# Side-chain swaps in a minibinder against ribosomal protein bS6

The binder covered a largely hydrophobic face of the β-sheet of small ribosomal subunit protein bS6, from a Dehalococcoidia bacterium, along with a neighboring loop. Aliphatic and aromatic side chains lined this surface, with charged ones around them. All structures and outcomes here came from computation, not experiment.

Target sequence: MRDYELVFIVRPDLEDEAVQGLIDRVAGLIREYGGEVKKVEPWGRRKFAYFINRYREGYYVLMQFVLNARRVADLERWLLLNEDVVRHLIVRLDEVALKAKGAPAEPAVASEAPEPEAAEVGAASTTEE

Starting binder, 63 residues: SPEQEAKKRRLGRKYLKKLKKLLKKKGYSDSFAPLEVKMAMEAKTAKEFEERMEAVLKVLKEQ

Predicted starting complex, target first:
């Protein structure tokens, strides 16, 4: 089990209830996958500084969660296939960041770089070159 | 172009730090910063990437 952050952007033309439903669905998936949602922070609708997928704005959502690294790929696939999600990113939280947020974390933070499978989805920041 | 990608990656680390600092100052989670950088990386050139990142910083300062 590892700590993750998901940030995603919802298309702006959904009604607020549909946006909340999507947020709830994603949180529910994390729990169905055996994880725990620690935080949900909706930023709301914000204008982009430039066009993204022909949109001038999007609805930003942050989630922090605990999930088995092997199940993060399932969550990522679901987000990629969902037409209402404009963009997303899942990053693994290092233990220093968890300690700063008051969560119980081990002080030894493992770098994502030493993962045996360089493309392991559970280490979302491995999307770097 | 691999050269443009490498330059964007180096600049991206710089802008990631800048964006995280600004978000913290505004009382927001700095967790939005990596996504903003990732989206700006869709720019083909390092110059356009910089322009996008400067525009993001400007918009955030105004919000």
């Amino acid at each position: 089990m590892r700590d993750y952050e998901l940030v995603f952007i919802v298309r702006p033309d959904l009604e607020d209830e549909a946006v909340q439903g999507l947020i709830d669905r994603v949180a529910g998936l994390i729990r169905e996958y055996g994880g725990e949602v620690k935080k949900v922070e909706p930023w709301g609708r914000r204008k982009f500084a430039y066009f993204i997928n022909r949109y001038r704005e999007g609805y930003y959502v942050l989630m922090q969660f605990v999930l088995n690294a092997r199940r993060v790929a399932d969550l990522e696939r679901w987000l990629l296939l969902n037409e209402d999600v404009v963009r997303h990113l899942i990053v693994r939280l290092d233990e220093v960041a968890l300690k700063a947020k008051g969560a119980p974390a081990e002080p030894a933070v493992a770098s994502e770089a030493p993962e045996p499978e360089a493309a392991e989805v559970g280490a979302a920041s491995t999307t770097e070159e | 172009s691999p050269e443009q990608e490498a330059k964007k990656r180096r600049l991206g680390r710089k802008y990631l730090k800048k964006l995280k600092k600004l978000l913290k100052k505004k009382g927001y989670s700095d967790s939005f910063a990596p996504l903003e950088v990732k989206m700006a990386m869709e720019a083909k050139t390092a110059k356009e990437f910089e322009e996008r990142m400067e525009a993001v910083l400007k918009v955030l300062k105004e919000q």

The binder's second helix lay across the sheet, and its third met the target loop carrying A49 and Y50. Each mutant was made from the best design so far and compared with it. Every swap refers to a binder position.

## L35F

L35, in the second helix, packed against the target's V7, I9, H88 and L89. Placed in the starting design, L35F shifted predicted binding sharply for the worse and was dropped. The ring added contacts with target Y60 and R87, but the binder moved and its S31 left target L62. The extra bulk may not have fitted this arrangement.

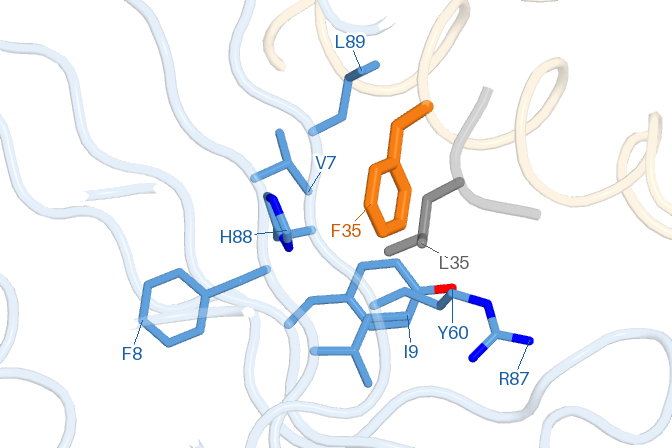
L35F, with the old side chain in gray, the new one in orange and target residues including V7, I9 and L89 in blue. The close-ups each come from a single predicted structure, whose polar contacts are dashed; only those that persist from model to model count as bonds in the text.

## M39E

M39, further along that helix, rested on the target's I9, I52 and R87. The computed consequence of M39E for complex formation was a large loss. No reliable pose emerged. Despite the nearby arginine, burying a carboxylate against isoleucines was probably too costly.

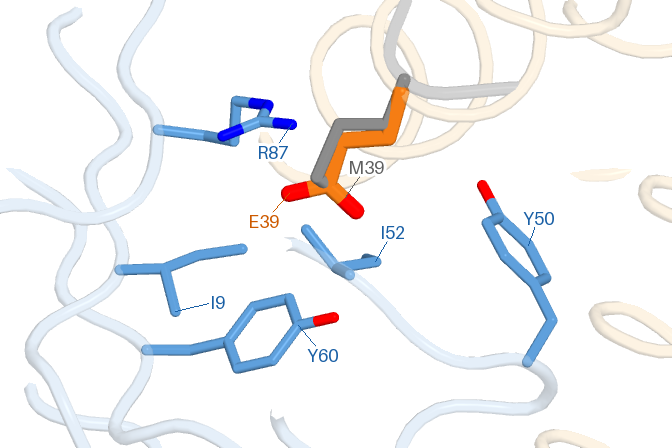
M39E overlaid on the earlier pose, near target I9, I52 and R87.

## L35D, E36F and E42N

In the second helix, L35 filled the hydrophobic center, E36 hydrogen-bonded to target Y60, and E42 formed a salt bridge with target R87. This mutant was dropped, with far weaker predicted binding. It could not be placed with confidence. A buried aspartate was a plausible cause, though the swaps also removed the groups behind both polar interactions.

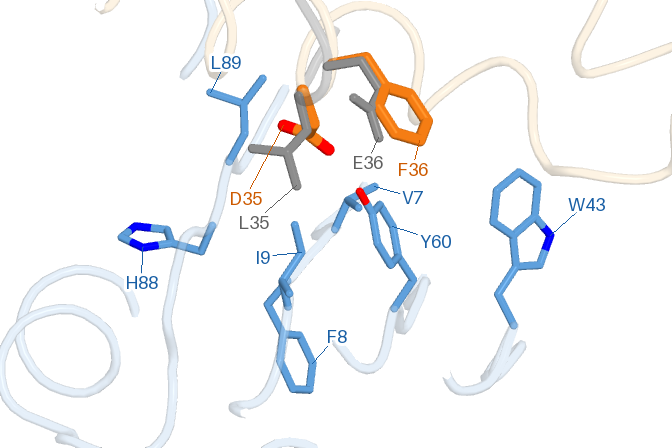
L35D and E36F overlaid on the earlier pose, near target V7, I9, Y60 and L89.

## F32M

F32, early in the second helix, lay against the target's V7, W43, Y60, V61 and L62. When evaluated, F32M helped predicted binding, and the mutant became the best design so far. Methionine touched W43, R46 and Y60 in a shifted pose, while binder S31 left target L62. A flexible chain may have let the helix settle better than a rigid ring did, even with less contact.

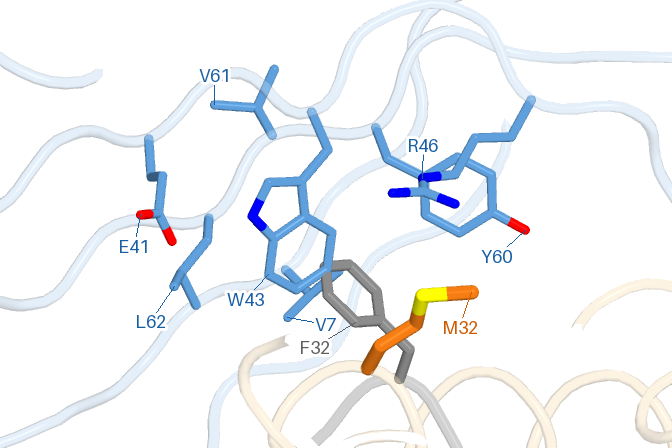
F32M among target W43, R46, Y60 and L62.

## S29P and L35F

S29, in the loop before the second helix, touched target W43, and L35 still sat on target V7, I9, H88 and L89. With S29P and L35F, the binder was predicted to bind more avidly, and both were carried forward.

Proline reached target L62 as well as W43, and phenylalanine added target R87. As the pose shifted, binder Y28 engaged target W43 and R46, and the S31 backbone bonded to target E5, while binder E36 and Q63 lost their hydrogen bonds. Since L35F had hurt the starting design, M32, P29 or both may have helped accommodate the ring.

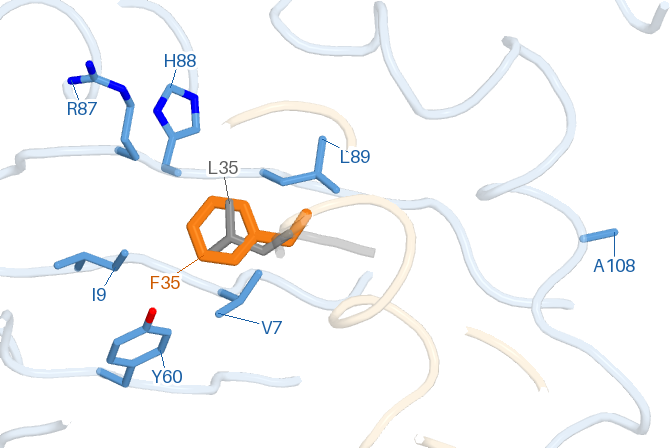
L35F beside target V7, I9, R87, H88 and L89.

## F35W and R52G

F35 occupied the center of the sheet, and R52, in the third helix, leaned on target Y50. Together, F35W and R52G moved predicted binding steeply downward and were discarded. The model found no dependable pose. Tryptophan may have been too large, or glycine may have loosened the helix while giving up the tyrosine contact.

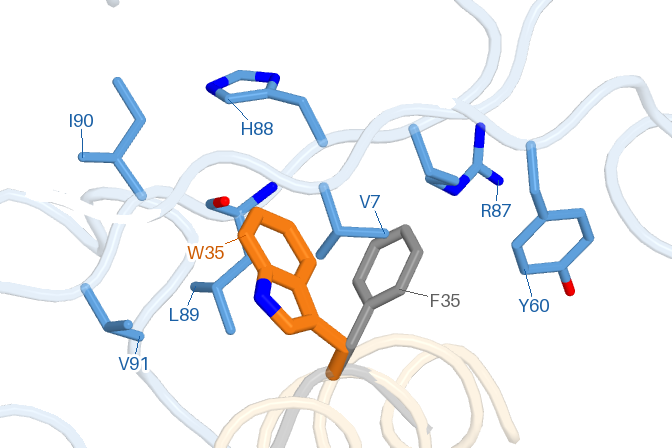
F35W overlaid on the earlier pose, near target V7, R87, H88 and L89.

## L16N, P29H and P34N

L16, in the first helix, had no consistent target contact; P29 packed on target W43 and L62, and P34 on target L89. The predicted result of these swaps was a large loss, so none was kept.

Histidine retained the partners of P29, N34 only grazed L89, and N16 stayed off the target. Binder E36 and Q63 regained hydrogen bonds, but S31 lost its backbone bond to target E5 and its contact with V91, and binder V56 left target Y50. Removing both prolines may have unsettled the start of the second helix.

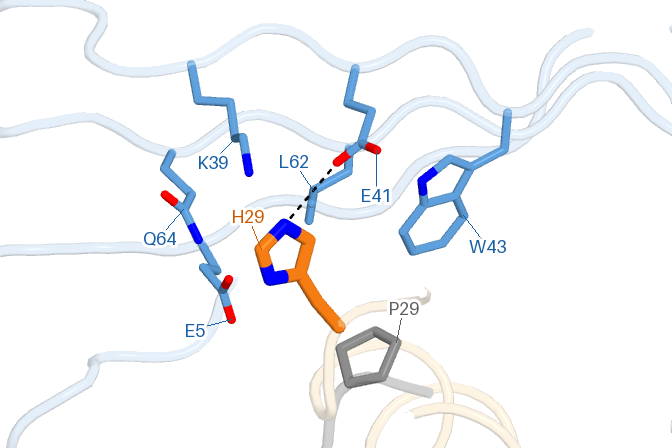
P29H near target E5, W43 and L62.

## D30Q and R52Q

D30, in the loop, only brushed target E5, while R52 lay against target Y50. The double glutamine mutant was rejected, being predicted to bind far worse. Its pose was too uncertain to read. Arginine may have suited the aromatic ring better, or aspartate may have stabilized the start of the second helix.

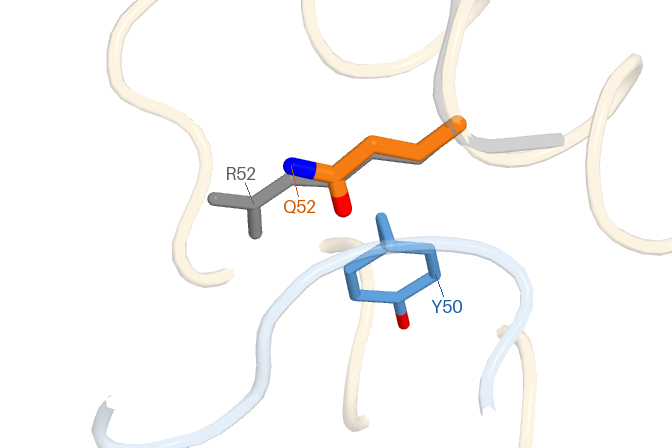
R52Q overlaid on the earlier pose, beside target Y50.

## S31G and R52H

S31, at the start of the second helix, hydrogen-bonded to target E5 through both side chain and backbone and touched target V91. R52 rested on target Y50. In the calculations, S31G with R52H badly hurt binding, and neither was retained. No convincing pose was found. Losing the serine hydroxyl or the long arginine chain could each have been responsible.

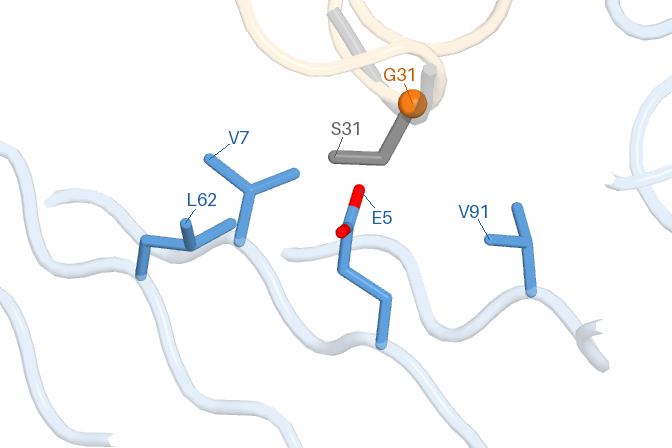
S31G overlaid on the earlier pose, near target E5 and V91.

## M39I

M39 now packed against target I9 and R87. With M39I, the binder was expected to bind about as well as before, so methionine stayed. In a shifted pose, isoleucine touched target Y50, I52 and R87, apparently trading one hydrophobic fit for another. Set beside M39E, this suggested that nonpolar character mattered more here than exact shape.

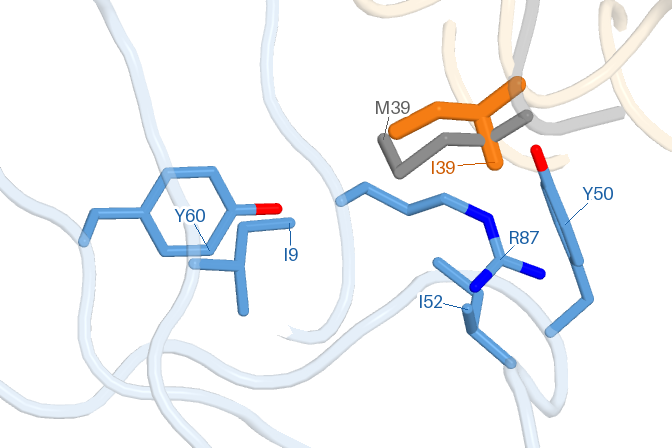
M39I among target I9, Y50, I52 and R87.

## K20L

K20, in the first helix, made no lasting contact with the target. Introduced alone, K20L pushed predicted binding far lower and was set aside. Leucine did not engage the target either. Binder Y28 and Q63 gained contacts with target R46, while S31 lost its backbone bond to target E5 and its packing on V91. The contacts did not explain how the swap caused this.

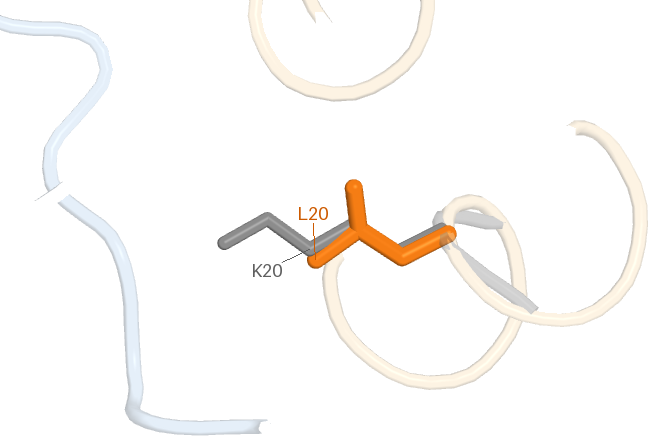
K20L, with the old binder overlaid on the new pose and no target residue close enough to draw.

## K20L, M39I and L60Y

Neither K20 nor L60, in the third helix, touched the target consistently, while M39 lay on target I9 and R87. The computed effect of this combination was a gain, making it the best design so far.

The pose shifted, and the binder's new Y60 hydrogen-bonded to target R46. I39 met target Y50, I52 and R87, and L20 remained off the target. Because K20L alone had hurt and M39I alone had been neutral, the tyrosine was a plausible contributor, but it was never tested by itself.

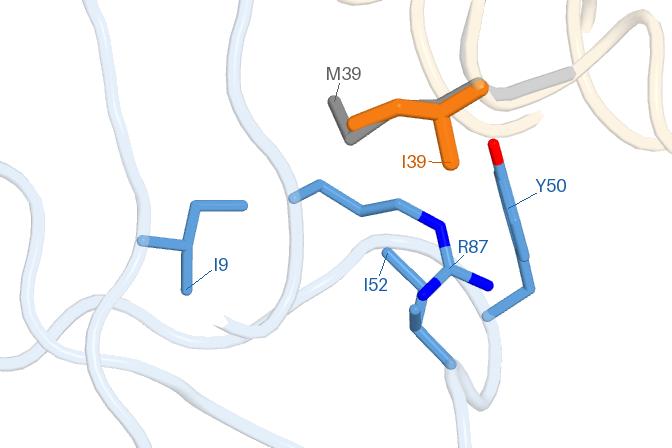
M39I near target I9, Y50, I52 and R87, with the old binder overlaid on the new pose.

## A40L, R52I and Q63S

The backbone of A40, in the second helix, hydrogen-bonded to target Y50, on which R52 also packed. The terminal Q63 hardly reached target R46. This mutant was dropped for much poorer predicted binding. It had no trustworthy pose. A larger residue at 40 and a branched one at 52 may have disrupted the fit around the tyrosine.

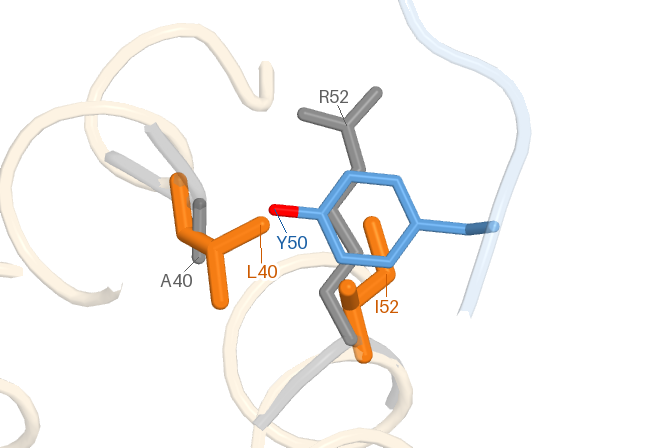
R52I and A40L overlaid on the earlier pose, beside target Y50.

## F35V

F35 spanned the target's V7, I9, Y60, R87, H88 and L89. F35V severely hurt modelled binding, so phenylalanine stayed. Valine reached only V7 and L89, probably leaving the center underfilled. The binder shifted, gaining contacts with target R46 and Y60, but its loop residues Y28, P29 and D30 lost their packing on target W43, L62 and V96, respectively.

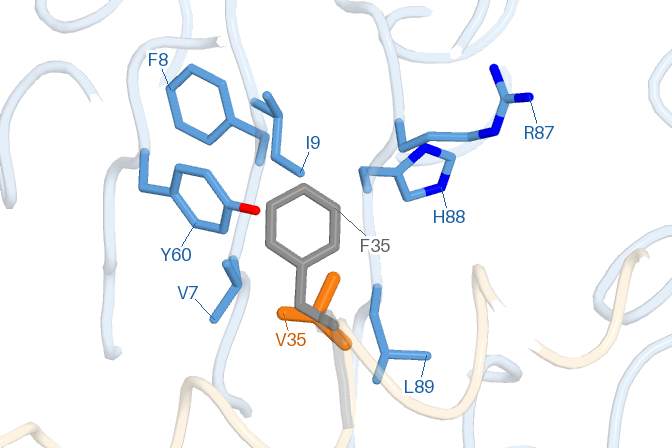
F35V near target V7, I9, H88 and L89.

## S31R, V56M and Y60D

S31 bonded to target E5; in the third helix, V56 packed on target Y50 and binder Y60 bonded to target R46. With these swaps, the binder was predicted to bind far less avidly, and they were abandoned.

R31 formed a salt bridge with target E5 and touched W43, D60 paired with target R46, and M56 only skimmed target R46 and A49. The binder had adopted a different pose, suggesting that the new charge pairs could not make up for the lost fit.

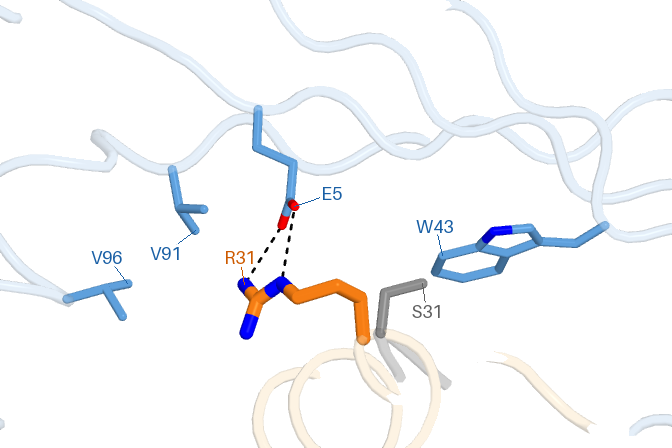
S31R near target E5, W43 and V91, with the old binder overlaid on the new pose.

## P29Y

P29 sat against target W43 and L62. P29Y shifted predicted binding strongly for the worse and was not kept. Tyrosine held on to W43 and hydrogen-bonded to target E41, but left L62. Binder E36 regained its bond to target Y60, while D30 left target V96 and S31 lost its backbone bond and V91 contact. Compact, rigid proline probably positioned this loop better.

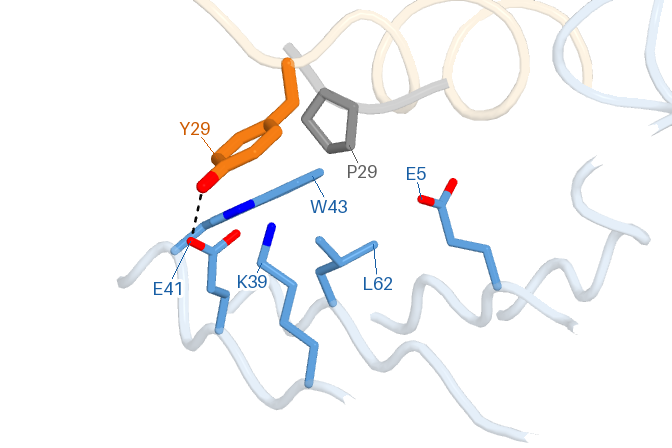
P29Y beside target E41, W43 and L62.

## P34L and A40W

P34 scarcely touched target L89, and the A40 backbone bonded to target Y50. For P34L with A40W, the computed consequence was a large loss, and both were discarded.

Leucine reached target V96 and K99, tryptophan packed on target Y50, F51 and I52, and binder L20 and V56 found new contacts. However, S31 lost its backbone bond and V91 contact, and binder I39 left target Y50. The added bulk may have levered the helix out of position.

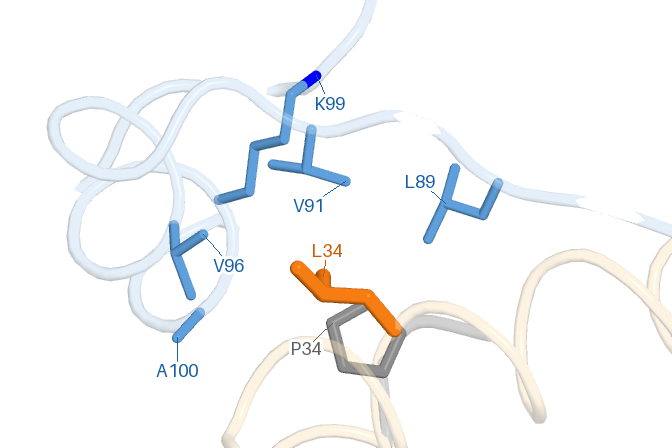
P34L near target L89, V96 and K99, with the old binder overlaid on the new pose.

## D30Y and R52W

D30 touched target V96, and R52 packed on target Y50. This aromatic mutant was dropped, with far worse predicted binding. Y30 extended to target A100, W52 stayed on Y50, and binder V56 gained target A49. Again the pose shifted, S31 lost its backbone bond and V91 contact, and I39 left Y50. The larger rings seemed to gain peripheral contacts at the expense of established ones.

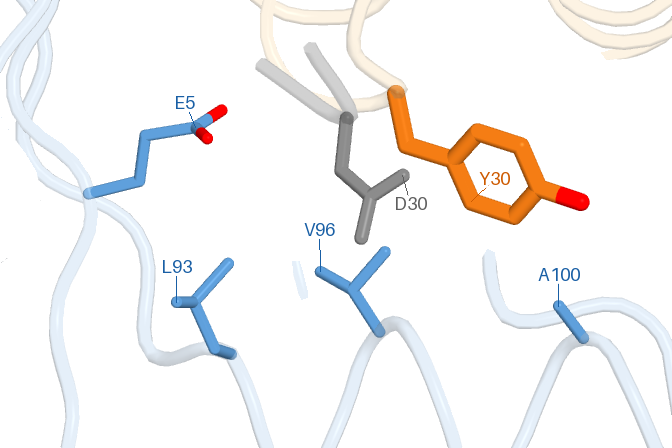
D30Y near target L93, V96 and A100.

## The final design

The best design overall came from the K20L, M39I and L60Y mutant, which already carried S29P, F32M and L35F. Its modelled interface was confident, and its predicted binding was far better than that of the starting binder.

Final sequence: SPEQEAKKRRLGRKYLKKLLKLLKKKGYPDSMAPFEVKIAMEAKTAKEFEERMEAVLKVYKEQ

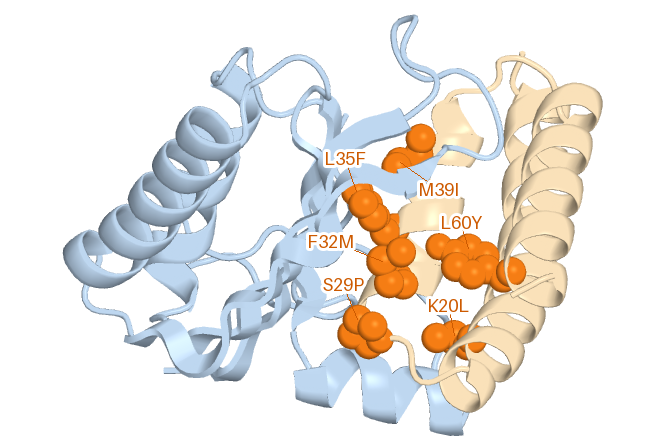
The final complex, with the target in pale blue, the binder in pale orange and side chains that differ from the start as orange spheres.

## What the predictions favored

At the center, the predictions favored a hydrophobic side chain at binder position 35, over target V7, I9 and L89. Phenylalanine served well once M32 and P29 were present, though not before, and valine appeared too small. Methionine was preferred to phenylalanine at 32, against target W43 and Y60. Position 39 accepted methionine or isoleucine, but not glutamate.

At one end, the favored design had P29 on target W43 and L62, and a small hydrogen-bonding S31 at target E5 and V91. Loss of that serine's backbone bond and V91 contact recurred among poorer mutants. At the other end, binder A40, R52 and V56 surrounded target Y50, E42 paired with target R87, and the binder's Y60 bonded to target R46. Every mutant that replaced R52 scored far worse, although each carried other swaps too.

The predictions argued against burying acidic groups on the hydrophobic patch and against bulky replacements around binder positions 29 to 31 and 40. Extra contacts or salt bridges did not by themselves improve predicted binding, and a swap's value could reverse with the residues that accompanied it.